Substitutions in a minibinder against an ArsR family regulator

The target was an ArsR family transcriptional regulator from Caldiarchaeum subterraneum, and the binder was an 89-residue minibinder.

Target sequence: MMRGTEKKIYQFHAEFCKTFSHPIRLAIIDLLRNGEKNVAELQKELGIRQTTISQHLAVLRRIGAVIARNEGRVVYYKLADERIIKAYDMLDKVIKDIRTKEAKILAK

Starting binder sequence: SSKKDKMLDYMQLLIDHSDDEDFMFIFIVFLFFQLRRYASEEQREDLEEILKKAEENPREGMKMMRDFIANNFEDLPDDFYEDFGFFNQ

Predicted complex (target, then binder):
């Protein structure tokens, strides 16, 4: 039956978004659109601990969204590839659609 | 592995039953960039072909990616699958 299948697909979509749509990581991507930043510069904008930012940058680097270059003791990060940036932009719309559907399911 | 099987089953569910082609494309893009870390040069060329097809037709790109993962990548680490939400529970 399509209803049971649709719920299963929706549940998988929600799990995907929990993994890939962390608010801090989305904020980091937005800050990097205008050029490279180091962790201290990101901290200035985000107001959270540098160790937390570094953990999220490690995830973004692992999935290929950012690349790092060393300049002395300082590491700078920039957005790596237009194709993954496009996917992140599309993901914001998909997250909104998923949350709307989740609210409707829970209201029933 | 059971996590690989869960991912392949989910991809098949999307292929067969979902109309959300934007989500299919997004999923393929994230897979593309993560799989490249483990891919040979020849496999990277295959991944580029899959991404090119996905831009044109996400459902067909998903079929190609599902088959590609099924026939390759036997030893991907657990955190690869867990990043996509596939756990053993």
């Amino acid at each position: 039956m399509m209803r049971g299948t649709e719920k299963k697909i929706y549940q998988f979509h929600a799990e995907f978004c929990k993994t890939f749509s962390h608010p801090i990581r989305l904020a980091i991507i937005d800050l990097l659109r205008n050029g490279e930043k180091n962790v201290a510069e990101l901290q200035k904008e985000l107001g959270i601990r540098q160790t937390t930012i570094s953990q999220h940058l490690a995830v973004l680097r692992r999935i290929g969204a950012v690349i790092a270059r060393n300049e002395g003791r300082v590491v700078y990060y920039k957005l790596a590839d237009e194709r993954i940036i496009k996917a992140y932009d599309m993901l914001d719309k998909v997250i909104k659609d998923i949350r709307t559907k989740e609210a409707k399911i829970l209201a029933k | 592995s059971s996590k690989k099987d869960k991912m392949l089953d989910y991809m098949q569910l999307l292929i067969d039953h979902s109309d959300d082609e934007d989500f299919m494309f997004i999923f393929i893009v994230f897979l593309f960039f993560q799989l490249r870390r483990y891919a040979s040069e020849e496999q990277r060329e295959d991944l580029e072909e899959i991404l090119k097809k996905a831009e044109e037709n996400p459902r067909e790109g998903m079929k190609m990616m599902r088959d590609f993962i099924a026939n390759n990548f036997e030893d991907l680490p657990d955190d690869f699958y867990e990043d996509f939400g596939f756990f053993n529970q």

The site was mostly helical. It included the target's aromatic F12, F16, F20 and Y88 and its nonpolar I63, I84, A87, M90, L91 and V94, along with the charged R62, D81, R83 and K86. The starting binder met it mainly through helix 2, with further contacts from helices 1, 3 and 5. All structures and binding outcomes described here were computed predictions, not measurements. Each mutant was compared with the parent sequence, meaning the best design up to that point, and its substitutions were carried forward only where stated.

Binding with D22P was predicted to worsen. The aspartate, early in binder helix 2, had rested against target M90, which the proline only grazed, and binder F32 lost its contact with target R83. Proline restricts the backbone and may have shifted how the helix lay.

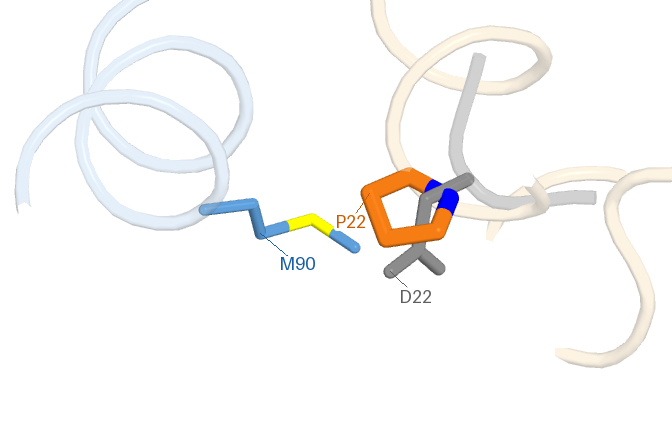
D22P is shown beside target M90, with the old side chain in gray, the new one in orange and the target in blue. Only one of the repeated predictions is pictured each time, with dashes for its possible hydrogen bonds; the text follows the consensus of the predictions, so the two can differ.

With L13F/H17F/L51K in place, the target was predicted to be engaged far less well than by the parent sequence. Binder L13 and H17 in helix 1 had touched target F12 and T5, respectively, and L51 in helix 3 had lain against target R83. The mutant could not be placed reliably, and no single substitution could be blamed.

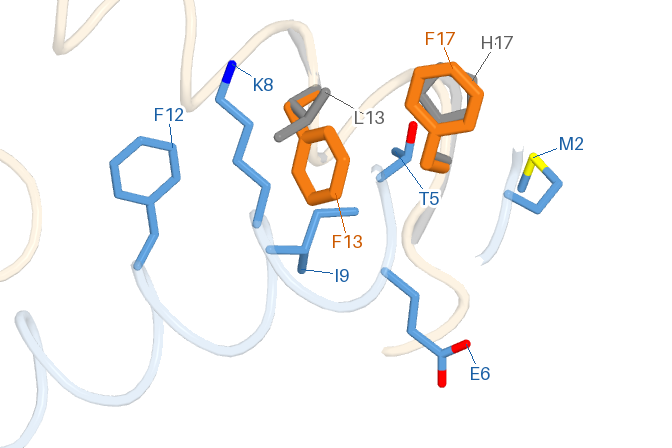
L13F and H17F are overlaid on the parent pose near target T5, K8, I9 and F12.

The D20N/I26T/F84M mutant, modelled in complex with the target, appeared to be a far weaker binder. Binder I26 in helix 2 had reached target F16, M90, L91 and V94, whereas the smaller, polar threonine kept only L91. In helix 5, methionine at 84 held target F16 but lost F20, while loop position 20 was marginal before and after. Reduced nonpolar packing was a likely cause, though the substitutions were not separated.

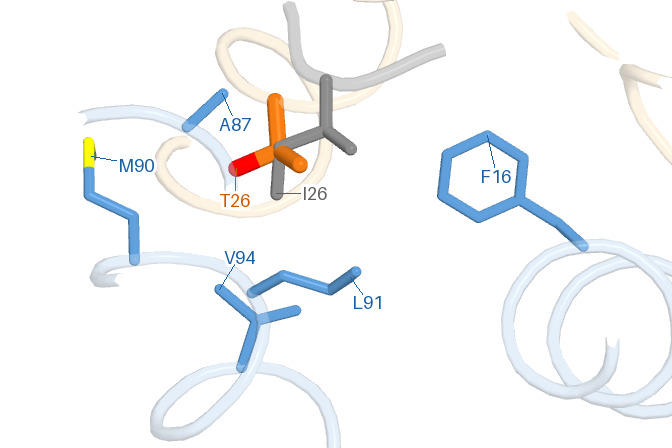
I26T is shown with target F16, A87, M90, L91 and V94.

Modelling suggested that, with D20P/D22Y/F27Y, the binder lost much of its affinity. Binder D20 had skimmed target H13 and V94, D22 had met target M90, and F27 in helix 2 had packed against target F16. A hydroxyl at 27 could be costly to bury, but no dependable complex emerged to support that idea.

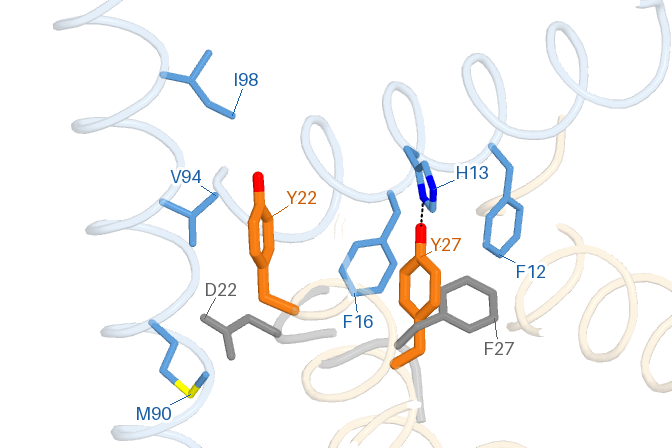
F27Y and D22Y are shown with target F12, H13, F16, M90, V94 and I98.

Predicted binding with F23E worsened sharply. This helix 2 phenylalanine had sat among target H13, F16 and V94, and the mutant had no well-defined binding position. Glutamate presumably fitted poorly because it put a charge where a ring had covered a largely nonpolar surface.

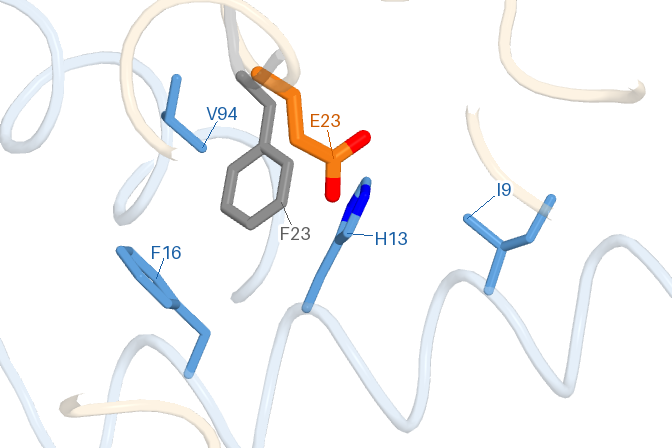
F23E is overlaid on the parent pose among target I9, H13, F16 and V94.

With Q34A in place, the target was engaged better in the model than by the parent sequence. The alanine, in helix 2, kept the glutamine's contact with target I63 and added a hydrogen bond between their backbones, so the shorter side chain may have allowed a closer approach. Binder Y10 gained a hydrogen bond to target H13, F23 reached target I98 and F33 reached target G64, although V29 left target I84. This mutant became the parent sequence.

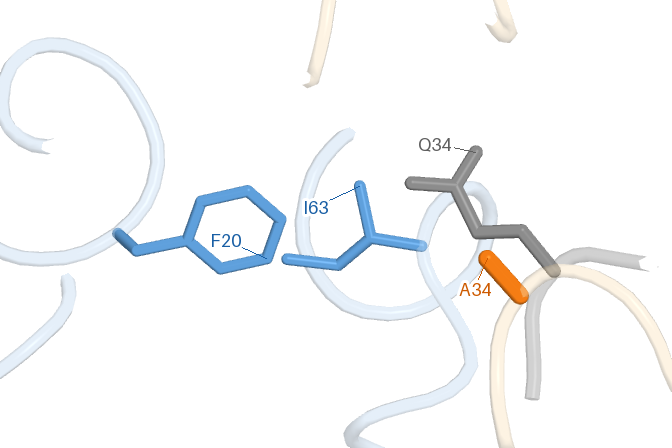
Q34A is shown with target F20 and I63.

Modelled with the target, the L13Q mutant seemed a much weaker binder. In the new parent, this helix 1 leucine lay against target K8 and I9. Glutamine kept only I9, and binder F23 lost target I98. A polar amide was probably a poor replacement for leucine against these hydrocarbon surfaces.

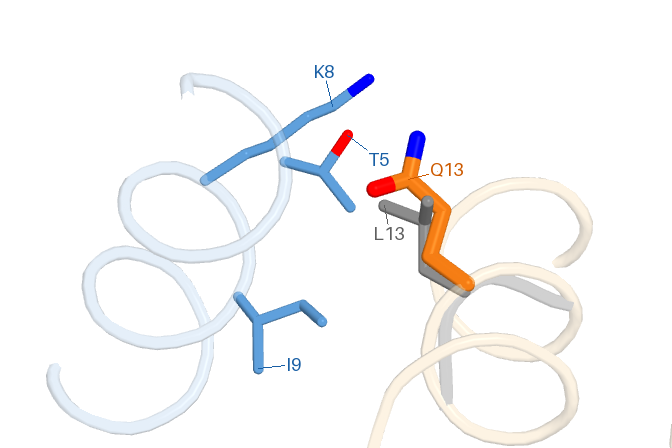
L13Q is shown with target T5, K8 and I9.

Modelling suggested that F30G/F33H/G85Y cost the binder a great deal of affinity. In helix 2, F30 had been surrounded by target F16, F20, I84, A87 and Y88, and F33 by target G64, D81, R83 and I84. The binder's loop residue G85 had only brushed target F12 and E15. No reliable pose was found, and removing the ring at 30 was one plausible cause among the combined changes.

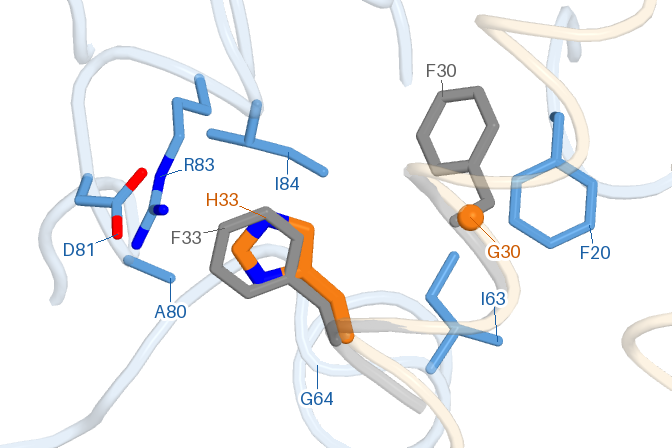
F33H and F30G are overlaid on the parent pose near target F20, I63, G64, D81, R83 and I84.

Binding with F25V was predicted to hold at about the same level. Valine touched target M90 from helix 2 as phenylalanine had, suggesting that this contact did not need a ring. The substitution was not carried forward.

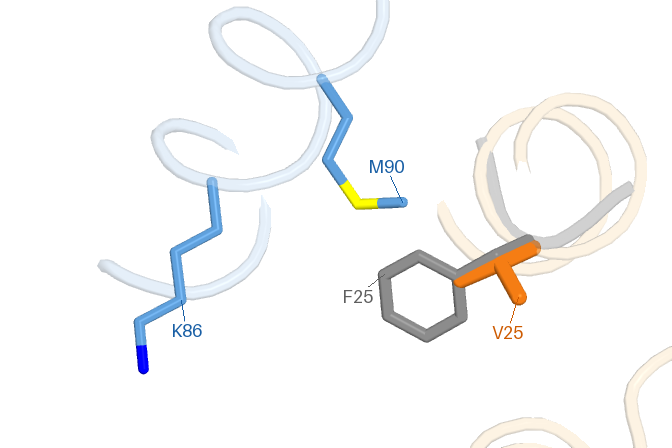
F25V is shown with target K86 and M90.

With Y10Q/F23T/F25R in place, computed engagement of the target was far poorer than for the parent sequence. In helix 1, glutamine at 10 kept target F12 but lost I9 and H13, including the hydrogen bond. Threonine at 23 kept target F16 but lost H13 and I98, and arginine at 25 left target M90 without finding a stable partner. Contacts also rearranged elsewhere, with binder F84 losing target F16. Exchanging these rings for polar groups probably removed too much packing.

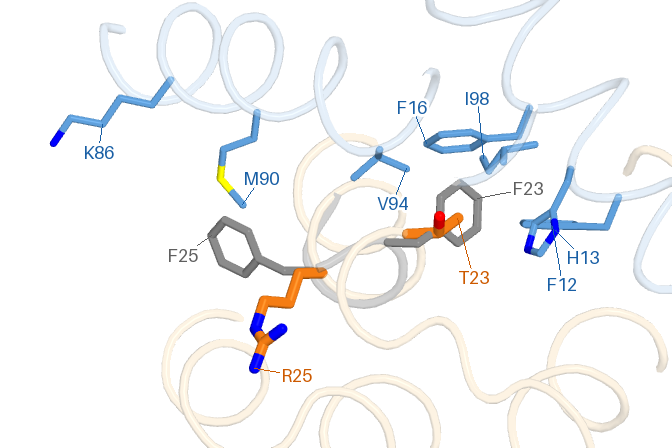
F23T and F25R are shown with target H13, F16, K86, M90 and I98 among their neighbours.

The modelled F33L mutant appeared to be a weaker binder. Leucine retained target G64, D81 and I84 but no longer met R83, and a new salt bridge from binder R36 to target D81 did not make up the difference. A flat aromatic ring may lie along an arginine better than a branched side chain does.

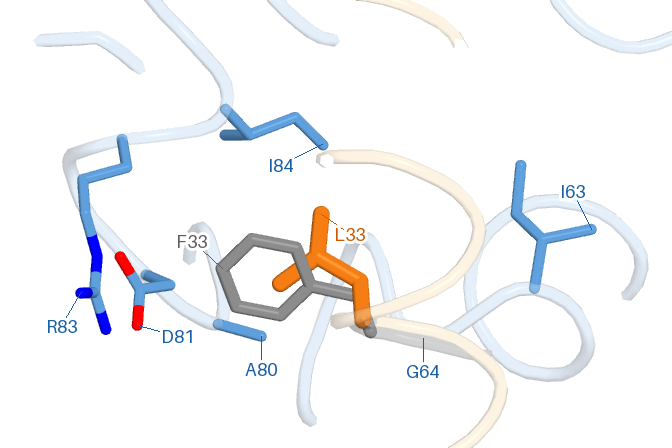
F33L is shown with target I63, G64, A80, D81, R83 and I84.

Modelling suggested that the binder lost affinity with Y10F. Without the hydroxyl, the ring stayed on target F12 but gave up the hydrogen bond to H13 and its packing against I9 and H13. Among other shifts, binder D83 lost its backbone hydrogen bond to target T19. The hydroxyl may have helped to position helix 1 in this parent.

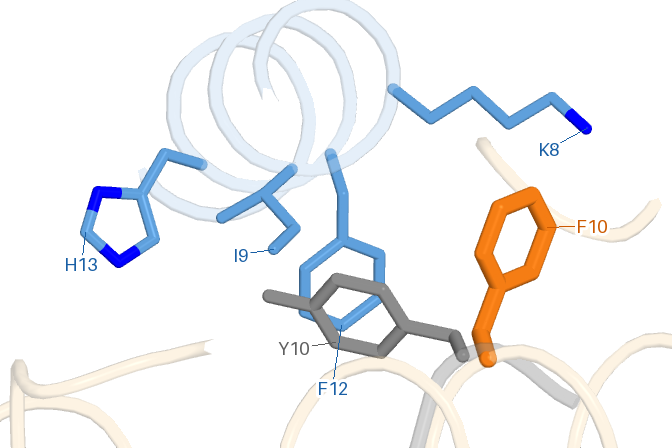
Y10F is shown with target K8, I9, F12 and H13.

Binding with F23N was predicted to be far worse. The parent's ring had contacted target H13, F16 and I98, and the mutant could not be positioned with any certainty. Because neutral asparagine failed as glutamate had, loss of the large nonpolar ring was a better explanation than charge alone.

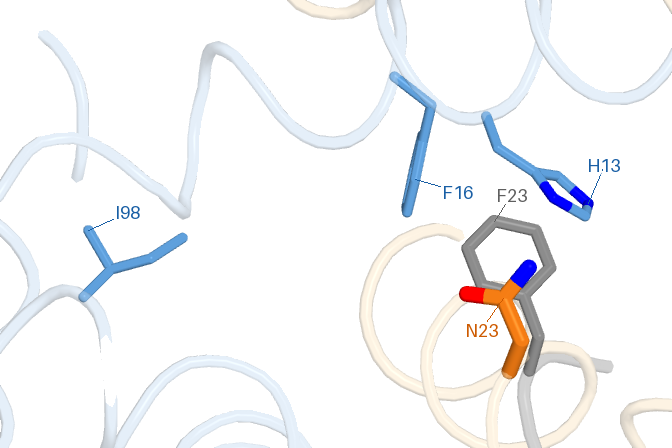
F23N is shown with target H13, F16 and I98.

With L14V/F25E/I26S in place, the target was expected to be held far less well than by the parent sequence. Valine at 14 in helix 1 made fuller contact with target I9, and glutamate at 25 kept target M90 while forming a salt bridge to K86. Serine at 26, however, lost target F16 and only skimmed A87, M90 and L91. As in the mutant containing I26T, a small polar residue here was a likely but unisolated cause.

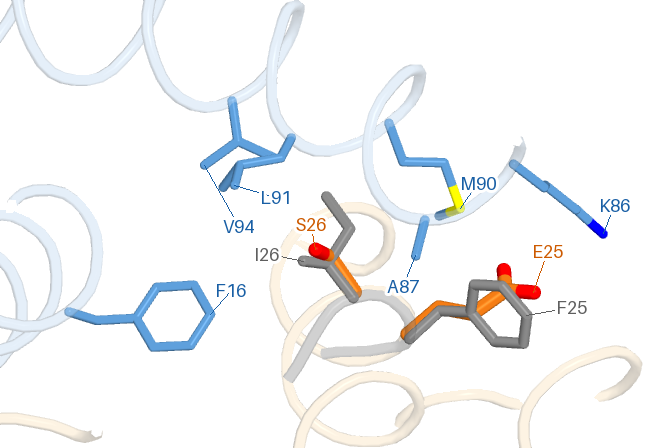
I26S and F25E are shown with target F16, K86, A87, M90, L91 and V94.

The F30V mutant, modelled on the target, seemed a far weaker binder. Valine still touched target F16 and F20 but fell short of I84, A87 and Y88. Nonpolar character alone was apparently insufficient, and the side chain probably needed the length to span both target helices.

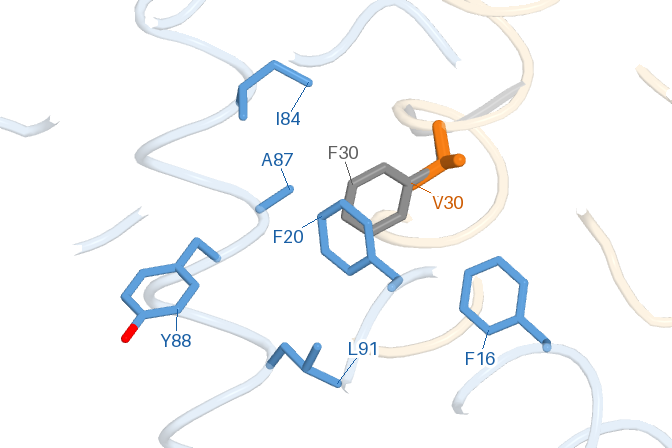
F30V is shown with target F16, F20, I84, A87, Y88 and L91.

Modelling suggested that affinity fell with Y10F/F25G/R37L. Binder position 10 again kept only target F12, and glycine at 25 lost target M90. In helix 2, leucine at 37 traded the arginine's hydrogen bond to the backbone of target R62 for packing against G64. Y10F had been unfavorable alone, so the effect of the other substitutions remained unclear.

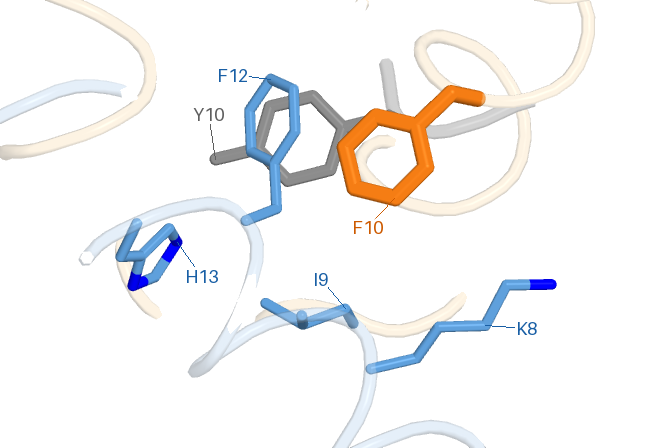
The Y10F substitution of this mutant is shown with target K8, I9, F12 and H13.

Binding with E21P/V29Y/F87H was predicted to improve. In helix 2, valine at 29 had touched only target A87, whereas tyrosine also lay against R83 and K86. Binder position 21, at the start of that helix, still had no lasting contact, and loop position 87 still just grazed target E15. Among other changes, binder F30 exchanged target I84 for L91, L14 gained target I9 and D22 left target M90. A ring lying along the long arginine and lysine side chains was the most visible explanation, but V29Y was never tested alone. This mutant became the parent sequence.

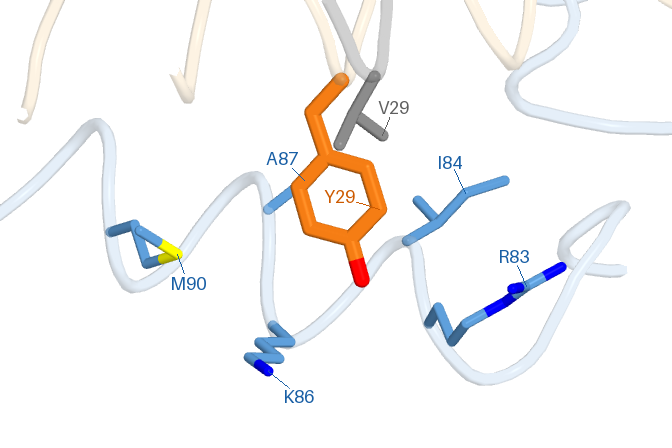
V29Y is shown with target R83, I84, K86, A87 and M90.

With F30A in place, predicted engagement was far worse than for the parent sequence. The ring had bridged target F16 and F20 on one side and A87, Y88 and L91 on the other, and the mutant yielded no trustworthy complex. As with valine, a smaller side chain presumably left this space unfilled.

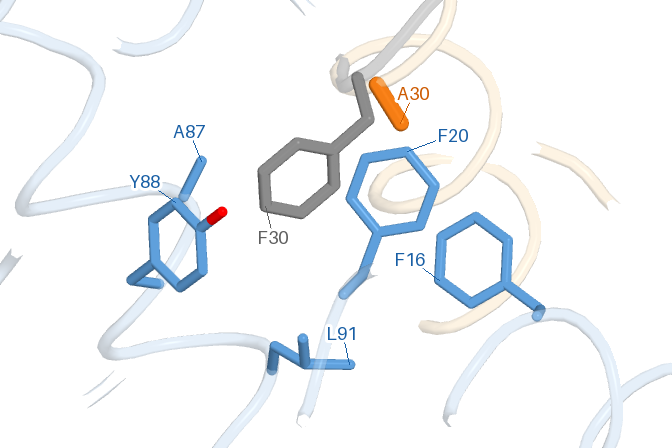
F30A is overlaid on the parent pose among target F16, F20, A87, Y88 and L91.

The Y10W/H17T/F33K mutant, modelled with the target, appeared to be a much weaker binder. Binder Y10 had rested on target F12, H17 on target T5, and F33 on target D81, R83 and I84. Lysine at 33 might have been repelled by target R83, but the mutant's placement was too uncertain to explain the result.

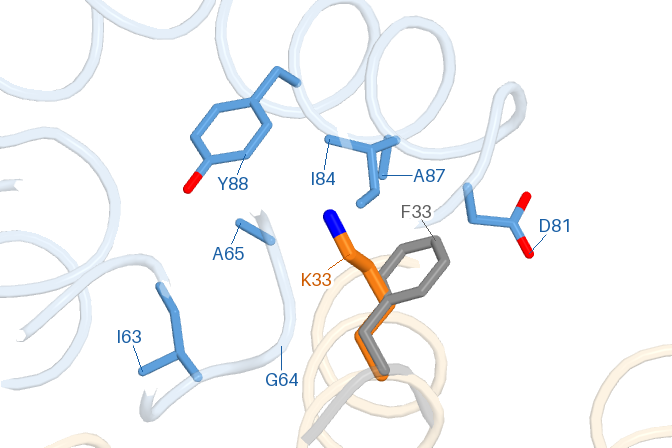
F33K is overlaid on the parent pose near target I63, G64, D81 and I84.

The best design overall carried E21P/V29Y/Q34A/F87H. It was predicted to bind far better than the starting design, and its interface was modelled with confidence.

Final binder sequence: SSKKDKMLDYMQLLIDHSDDPDFMFIFIYFLFFALRRYASEEQREDLEEILKKAEENPREGMKMMRDFIANNFEDLPDDFYEDFGFHNQ

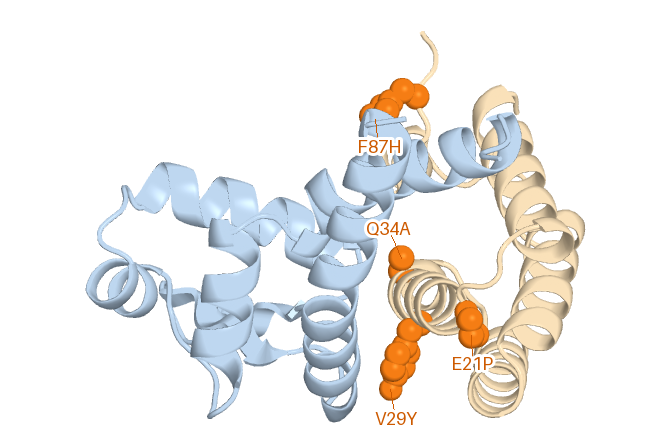
The whole final complex is shown with the target in pale blue, the binder in pale orange and the E21P/V29Y/Q34A/F87H side chains as orange spheres.

The predictions favored a binder whose helix 2 covered the target's nonpolar surface with large hydrophobic side chains. Single substitutions supported phenylalanine at binder position 23 against target H13, F16 and I98, at 30 between target F16, F20 and Y88, and at 33 beside target R83 and I84. Combined substitutions pointed less firmly to isoleucine at 26 against target F16, M90 and L91, and to tyrosine at 29 along target R83 and K86. Binder position 34 did better with a small alanine next to target I63, while 25 accepted valine as readily as phenylalanine.

On binder helix 1, the predictions favored leucine over glutamine at 13 and tyrosine over phenylalanine at 10, although the tyrosine's hydrogen bond was absent from the final complex. Around the core, binder D20, R36, E48 and E55 formed modelled salt bridges with target K101, D81, R83 and K86, respectively, and binder D79 and D83 paired with target R62, but none of these was tested alone. The changes the predictions most clearly disfavored were shrinking binder F30 and placing polar or charged side chains at 23, or a polar one at 13.